# Editing a minibinder against an Ilumatobacter molybdate-binding protein

The surface this binder covers is the end of a helix and its neighbouring loops, where leucine side chains and backbone groups lie among several acidic residues. It belongs to the molybdate transport system substrate-binding protein from Ilumatobacter.

Target sequence: MVLPLVACGGPTDDDVVVFAASSLTDAFDDIADAYTSSTGESVVISAAGSSDLAAQIDEGAPADVFASADVATMDRIDGVDGAARIFATNRAEIVVEPGNPHGIVTLGDLADPELLVVVCAEQVPCGAYTTEVLDRAGIDLTPVSFESNVRAVLTKVELGEADAGVVYATDIAAAAERVDGVAIADEFNVEAEYPIVALGESGEAFVDFVVGDEAQRILREHGFGAP

Starting binder: RIVTIEDLLDDPEALARFRELRRLVREARRRAREDGGADALDVLVELAAENGFGPEDSRERIREFIDLDIDEEFREALRAALAR

A model of the two together, with the target as the first chain:
């Protein structure tokens, strides 16, 4: 008599549980693999919008590490003030369908009422950055929807549900065969800063690894900027 | 004929055609409004032909596309599959 052993599901007490902003998904999968190869410790990445992850931590979710796409969201976590470290940076970029069939070249082009534009909701880091970029450029948008994380914006453009959106440069790089990017002029853009913190002793070695040379090389390979 | 999510995601040309048909639906609706309530499906069949989609099989396949594209379960499943 045997049983089915479900070995694929959730984390165990021995896993390092990492809550990571959705824009970090691909880099953190590679970083987790490198960490496991180096230490023998197992890592589980749970990726979502940083605001949703922060809410889960506030409700008692058992995370060992939190990596946010902005400082403001990290600052909402009680008990971690001063412990967080900036480990990467990013920039906003316009995402469009491959070949840019709508001819989008500037932020102002996104205001065309015939375009279906999606952005992150304002409480999500990508939404807060998008608001800042638009304010600097003096552009008013009427997005057709507001997403809870940056990869949801990316997906809607990939599938043609939206004509364009605002994401991070690294999101476009991750989907290079399925989308194109349009640069946002430097005078309007932001430097998105990514803080990381250990939420307990079990996460400390992983945080140290992320700021170390090997993980920093992996982040650069995914297009993240240096802290 | 039913198109699976795997068929769309495994074939970049199929995904590109899927996106183009979505755009043509919007253009067809715009032209139908401008022409005093012309039938949007008739306009869409003309637009599809102008954009390299086939002739008579096109109309039936275009209806199948519209039926699939308005199915919220299909749209959610497609988003979820791509986001992985």
């Amino acid at each position: 008599m045997v049983l089915p052993l479900v070995a694929c599901g959730g984390p165990t007490d021995d896993d390092v549980v990492v809550f990571a902003a959705s824009s970090l998904t691909d880099a953190f999968d590679d970083i987790a693999d490198a960490y496991t190869s180096s230490t023998g410790e197992s890592v589980v990445i749970s990726a979502a919008g940083s605001s949703d992850l922060a809410a889960q931590i506030d409700e008692g979710a058992p995370a060992d590490v939190f990596a946010s796409a902005d400082v403001a969201t990290m600052d909402r976590i009680d008990g971690v003030d001063g412990a967080a470290r900036i480990f990467a940076t990013n920039r906003a970029e316009i995402v469009v369908e491959p070949g840019n069939p709508h001819g989008i070249v500037t932020l102002g082009d996104l205001a065309d009422p015939e375009l279906l534009v999606v952005v992150c909701a304002e409480q999500v880091p990508c939404g807060a950055y998008t608001t800042e970029v638009l304010d600097r450029a003096g552009i008013d948008l009427t997005p057709v929807s507001f997403e809870s994380n940056v990869r949801a914006v990316l997906t809607k453009v990939e599938l043609g549900e939206a004509d364009a959106g605002v994401v991070y440069a690294t999101d476009i790089a991750a989907a290079a065969e399925r989308v194109d990017g349009v640069a946002i002029a430097d005078e309007f853009n932001v430097e998105a800063e990514y803080p990381i913190v250990a939420l307990g002793e079990s996460g400390e070695a992983f945080v140290d690894f992320v700021v170390g040379d090997e993980a920093q090389r992996i982040l650069r390979e995914h297009g993240f900027g240096a802290p | 004929r039913i198109v699976t999510i795997e068929d769309l995601l495994d074939d970049p040309e199929a995904l590109a055609r899927f996106r183009e048909l979505r755009r043509l639906v919007r253009e067809a609706r715009r032209r139908a409004r401008e022409d005093g309530g012309a039938d949007a499906l008739d306009v869409l069949v003309e637009l599809a032909a102008e954009n390299g989609f086939g002739p008579e099989d096109s109309r039936e396949r275009i209806r199948e596309f519209i039926d699939l594209d308005i199915d919220e379960e299909f749209r959610e499943a497609l988003r979820a599959a791509l986001a992985r």

All structures and binding effects here are inferred by computation, not observed in experiments. Each variant is made from, and compared with, the best design so far, called the reference. The binder has 84 residues, so any higher number belongs to the target.

Initially, the binder contacts the target through helix 2 (R19, R22, R23, R26) and helix 5 (R75, L78, R79, L82).

## A38→L + D71→S

With A38→L + D71→S, predicted binding is much stronger. Neither loop position makes a steady target contact before or after. Elsewhere, helix 1 gains contacts, I5 with target L159 and L9 with target E158 and R178, while R23 and R75 lose their salt bridges and L78 leaves L159. The effect looks indirect, and neither edit can be credited alone. This variant becomes the reference.

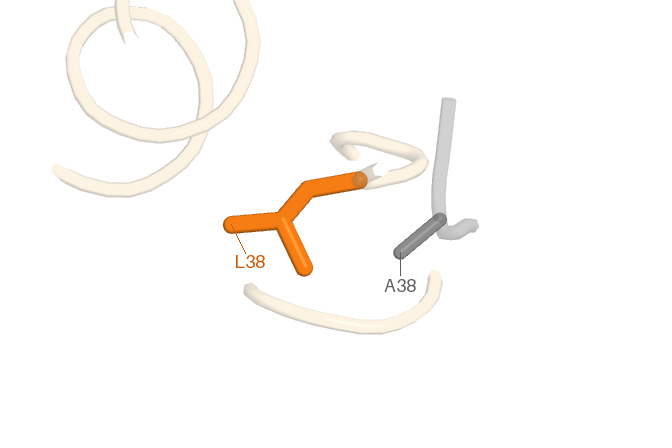
A38→L, with the old binder laid onto the new pose; old side chains are gray, new ones orange and target residues blue, though none is near enough to draw here. Dashes in these pictures mark polar contacts in a single prediction; the discussion ignores those that don't recur across predictions.

## G54→D + P55→Q + A81→V

Adding G54→D + P55→Q + A81→V makes predicted binding stronger. Loop positions 54 and 55 and helix 5 position 81 have no lasting target contact in either design, so the contacts don't explain the gain. All three edits carry forward.

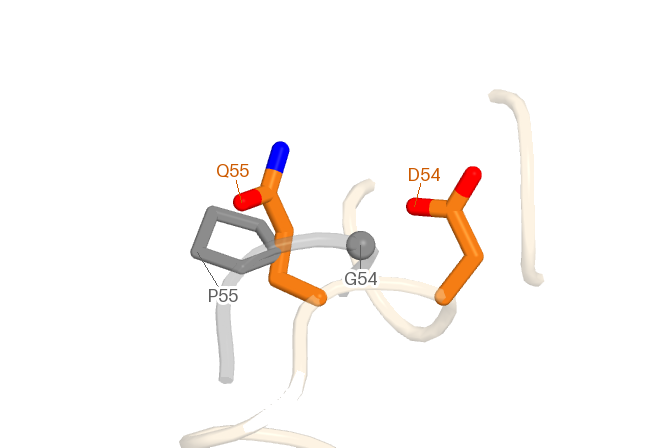
G54→D and P55→Q, with no target residue close enough to show.

## L9→F + R22→F + R26→L

For L9→F + R22→F + R26→L, predicted binding is much weaker. In the reference, L9 rests against target E158, L159 and R178, and R22 against G160 and E161. R26 lies on target L116, hydrogen-bonds to the E114 backbone and forms a salt bridge with D163. Leucine can supply neither polar interaction, but the variant has no reliable pose and the edits can't be separated.

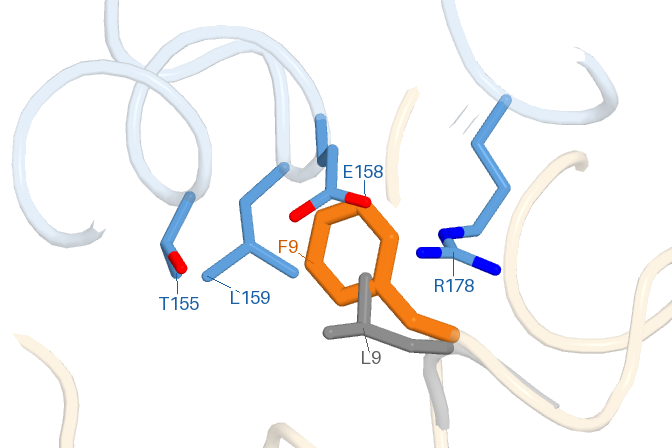
L9→F laid onto the earlier pose, beside target T155, E158, L159 and R178.

## L8→Q + R26→Y

L8→Q + R26→Y gives weaker predicted binding. The binder sits differently, and position 8 in helix 1 loses its contact with target L159. Y26 touches target L116, V144, S145 and E161 and hydrogen-bonds to the E161 backbone. These contacts may not make up for the lost D163 salt bridge and leucine packing.

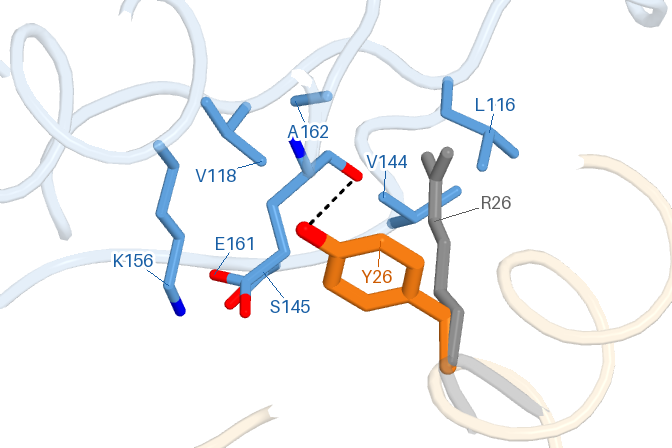
R26→Y, with the old binder laid onto the new pose, near target L116, V144, S145 and E161.

## F18→M + R26→L

Predicted binding is far weaker after F18→M + R26→L. The edits remove a helix 2 aromatic ring from target L159 and the positive charge facing D163. Either loss could matter, and the variant can't be placed with confidence.

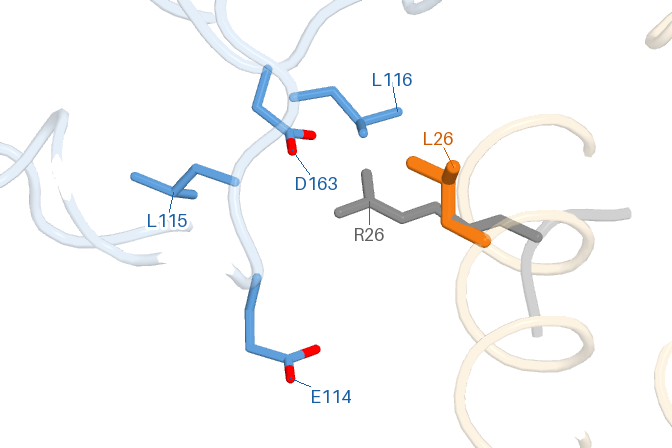
R26→L with target E114, L115, L116 and D163.

## R22→K + R26→Q

The pair R22→K + R26→Q leaves predicted binding much weaker. K22 gains a salt bridge to target E161, and binder R33 gains one to E114, but Q26 only grazes target G160 and D163. Glutamine is shorter than arginine and neutral, and new charge pairs elsewhere apparently don't compensate.

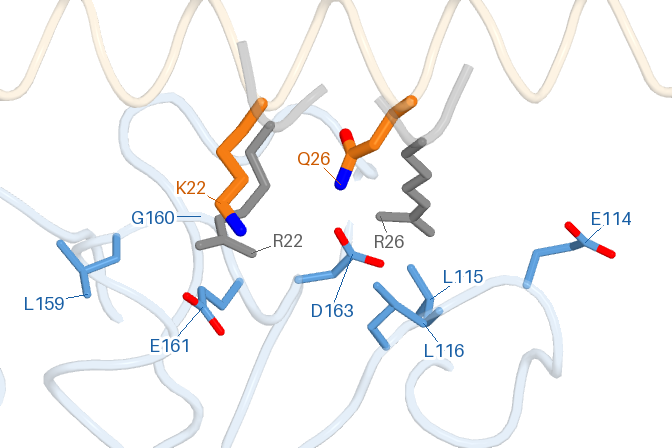
R22→K and R26→Q near target E114, L116, G160, E161 and D163.

## L8→I + R22→I + R26→M

Combining L8→I + R22→I + R26→M yields much weaker predicted binding. No dependable pose emerges, so the new contacts are unknown. Methionine could imitate arginine's hydrocarbon stem against target L116 but can't pair with D163. The result says little about either isoleucine individually.

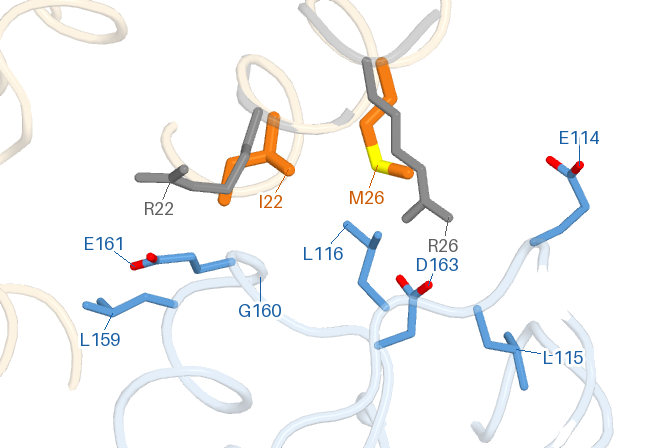
R26→M and R22→I laid onto the earlier pose, near target L116, L159, G160, E161 and D163.

## R19→F + R26→K

With R19→F + R26→K, predicted binding is far weaker. Reference R19 lies against target E97 and P98, forms a salt bridge with E97 and hydrogen-bonds to the backbone of V157 and E158. Arginine suits such a helix end, where carbonyls are available, whereas a phenyl ring has no donors. Lysine keeps the charge at 26 but offers fewer hydrogen bonds. The variant's pose is uncertain.

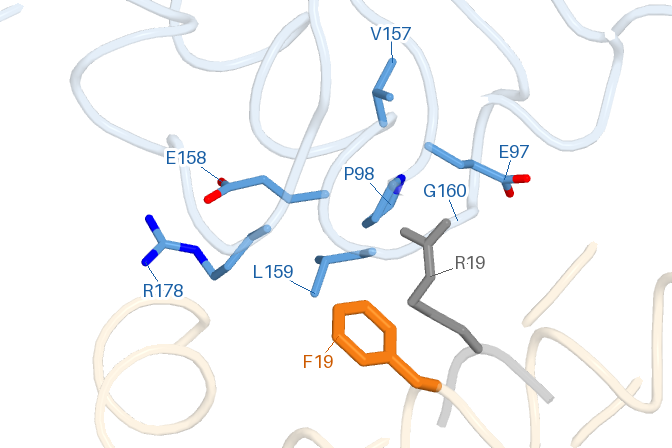
R19→F among target E97, P98, V157 and E158.

## L9→A + L15→V + R26→V

Much weaker predicted binding follows L9→A + L15→V + R26→V. In the reference, L15 of helix 2 joins L9 against target L159 and R178. All three replacements are shorter, which plausibly costs packing as well as the D163 salt bridge, though there is no trustworthy pose to check.

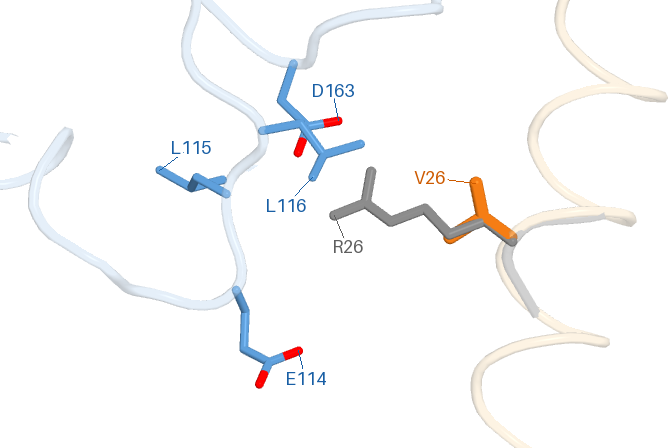
R26→V laid onto the earlier pose, with target E114, L115, L116 and D163.

## L9→I + R19→P

L9→I + R19→P makes predicted binding much weaker. The binder finds no convincing placement, even with R26 intact. Proline can't reproduce the bonds from R19 to target E97, V157 and E158, and may distort helix 2. The altered branching at position 9 could also contribute.

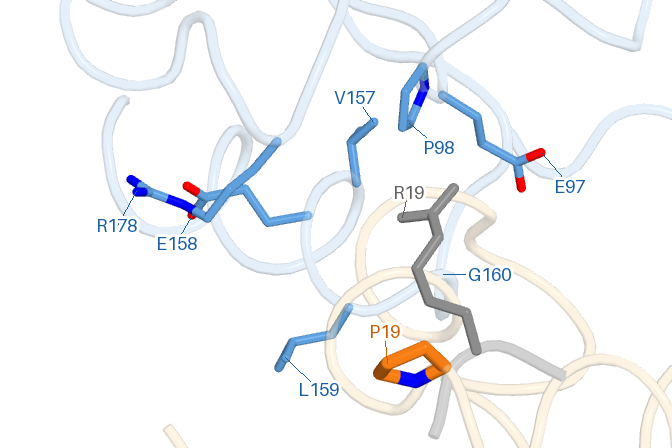
R19→P laid onto the earlier pose, near target E97, P98, V157 and E158.

## L15→M + R22→Q

Predicted binding comes out much weaker for L15→M + R22→Q. M15 keeps target L159 but loses R178, while Q22 touches G160 and E161 just as arginine does. Binder S71 gains a backbone hydrogen bond to target E161, but R19 loses its bond to V157. The losses at 15 and 19 may be responsible, although they look modest for so large a drop.

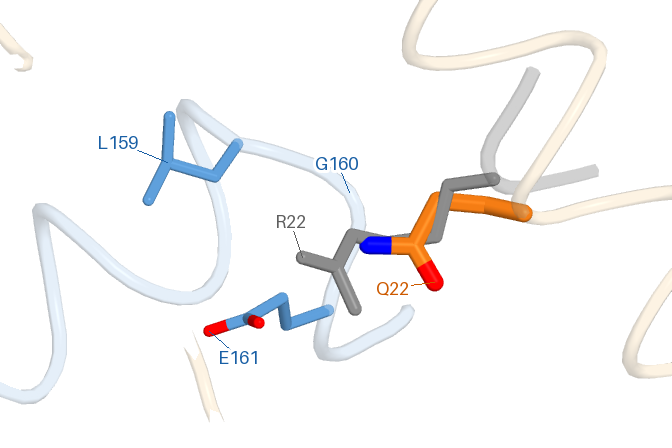
R22→Q beside target L159, G160 and E161.

## I5→V + F18→I

The variant I5→V + F18→I has weaker predicted binding. V5 still contacts target L159, whereas I18 hardly reaches it. Losing the broad phenylalanine ring is the likelier cause, though neither edit is tested alone. A new salt bridge from binder R33 to target E114 seems insufficient to offset it.

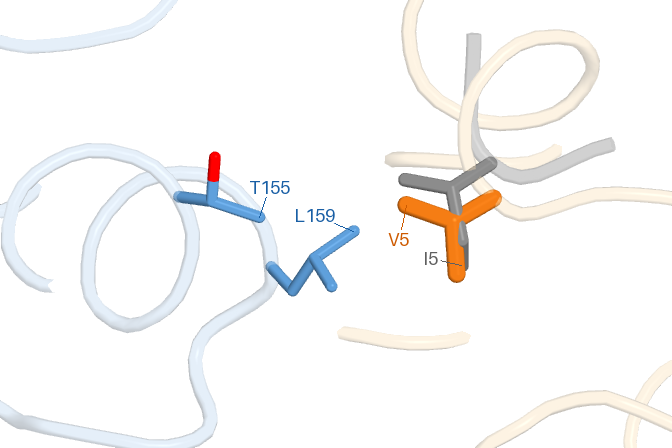
I5→V with target T155 and L159.

## L9→F + R19→Q + R26→K

After L9→F + R19→Q + R26→K, predicted binding is far weaker. Glutamine removes the charge facing target E97, lysine lacks arginine's forked head for D163, and phenylalanine adds bulk near E158 and R178. Without a reliable pose, each is only a possible cause.

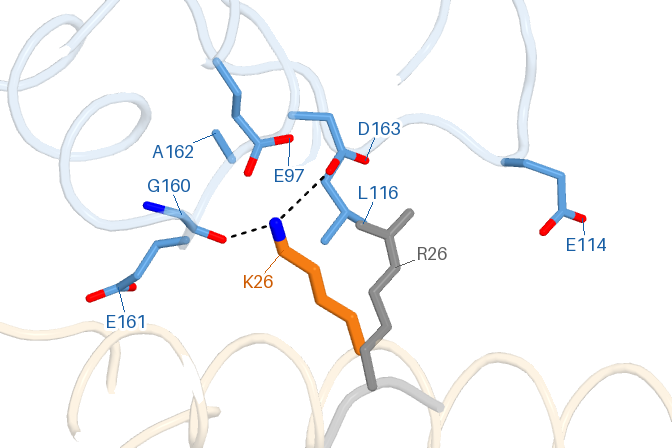
R26→K near target E114, L116, G160 and D163.

## L9→D + R19→N + R26→I

L9→D + R19→N + R26→I results in much weaker predicted binding. The partners of target E97 and D163 are both gone, and aspartate would bring a negative charge close to E158. That seems a poor match for an acidic surface, and no clear pose is found.

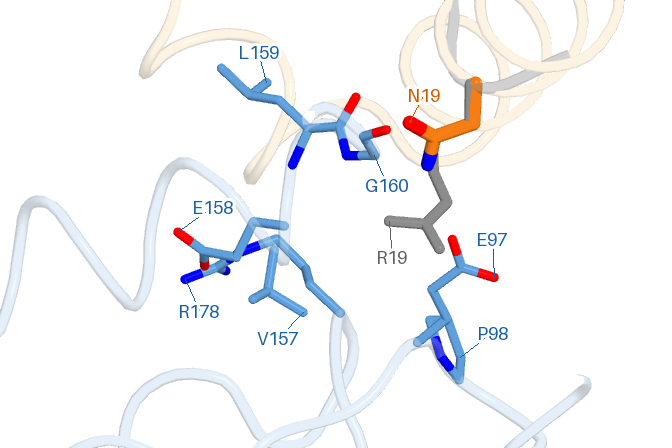
R19→N laid onto the earlier pose, with target E97, P98, V157 and E158.

## R17→E + R22→I

With R17→E + R22→I, predicted binding is stronger. Position 17 in helix 2 has no steady target contact either way, and I22 only brushes target L159, G160 and E161, where arginine packs against the last two. Around them, R26 switches its hydrogen bond from the backbone of target E114 to that of G160, S71 gains a backbone hydrogen bond to E161, F74 settles against E161, and I5 leaves L159.

A smaller residue at 22 may let its neighbours engage this loop, but the contribution of E17 can't be separated out. Both edits are kept.

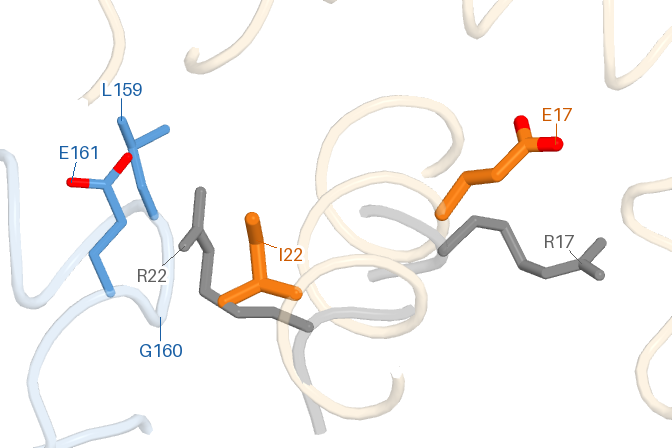
R22→I and R17→E, with target L159, G160 and E161.

## The resulting design and what the target wants

The best design overall carries R17→E + R22→I + A38→L + G54→D + P55→Q + D71→S + A81→V. Its predicted binding is much stronger than that of the starting binder, and its interface is modelled with confidence.

Final sequence: RIVTIEDLLDDPEALAEFRELIRLVREARRRAREDGGLDALDVLVELAAENGFDQEDSRERIREFIDLDISEEFREALRAVLAR

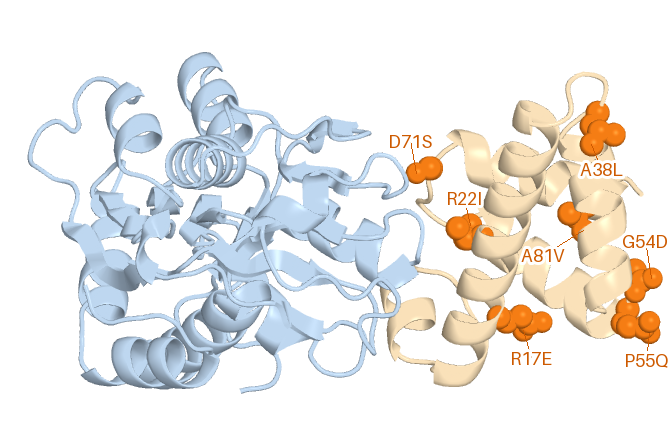
The whole final complex, with the target pale blue, the binder pale orange and side chains that differ from the start as orange spheres.

The predictions favor two arginines on binder helix 2. R19 pairs with target E97 and bonds to the backbone of V157 and E158, while R26 pairs with D163, lies on L116 and bonds to the G160 backbone. Every variant replacing either has weaker predicted binding, even with lysine at 26, although each also carries other edits.

They also favor a hydrophobic cluster, with binder L8, L15 and F18 around target L159, and L9 against E158 and R178. At target E161, binder S71 supplies hydrogen bonds and F74 an aromatic surface. Position 22 needs no positive charge and accepts isoleucine, at least alongside E17.

On this computed evidence, avoid trading away R19 or R26, and be wary of shrinking, reshaping or adding polarity to the cluster. The predicted gains come from sets of edits that leave these residues in place, mostly at positions with no steady target contact when they are edited.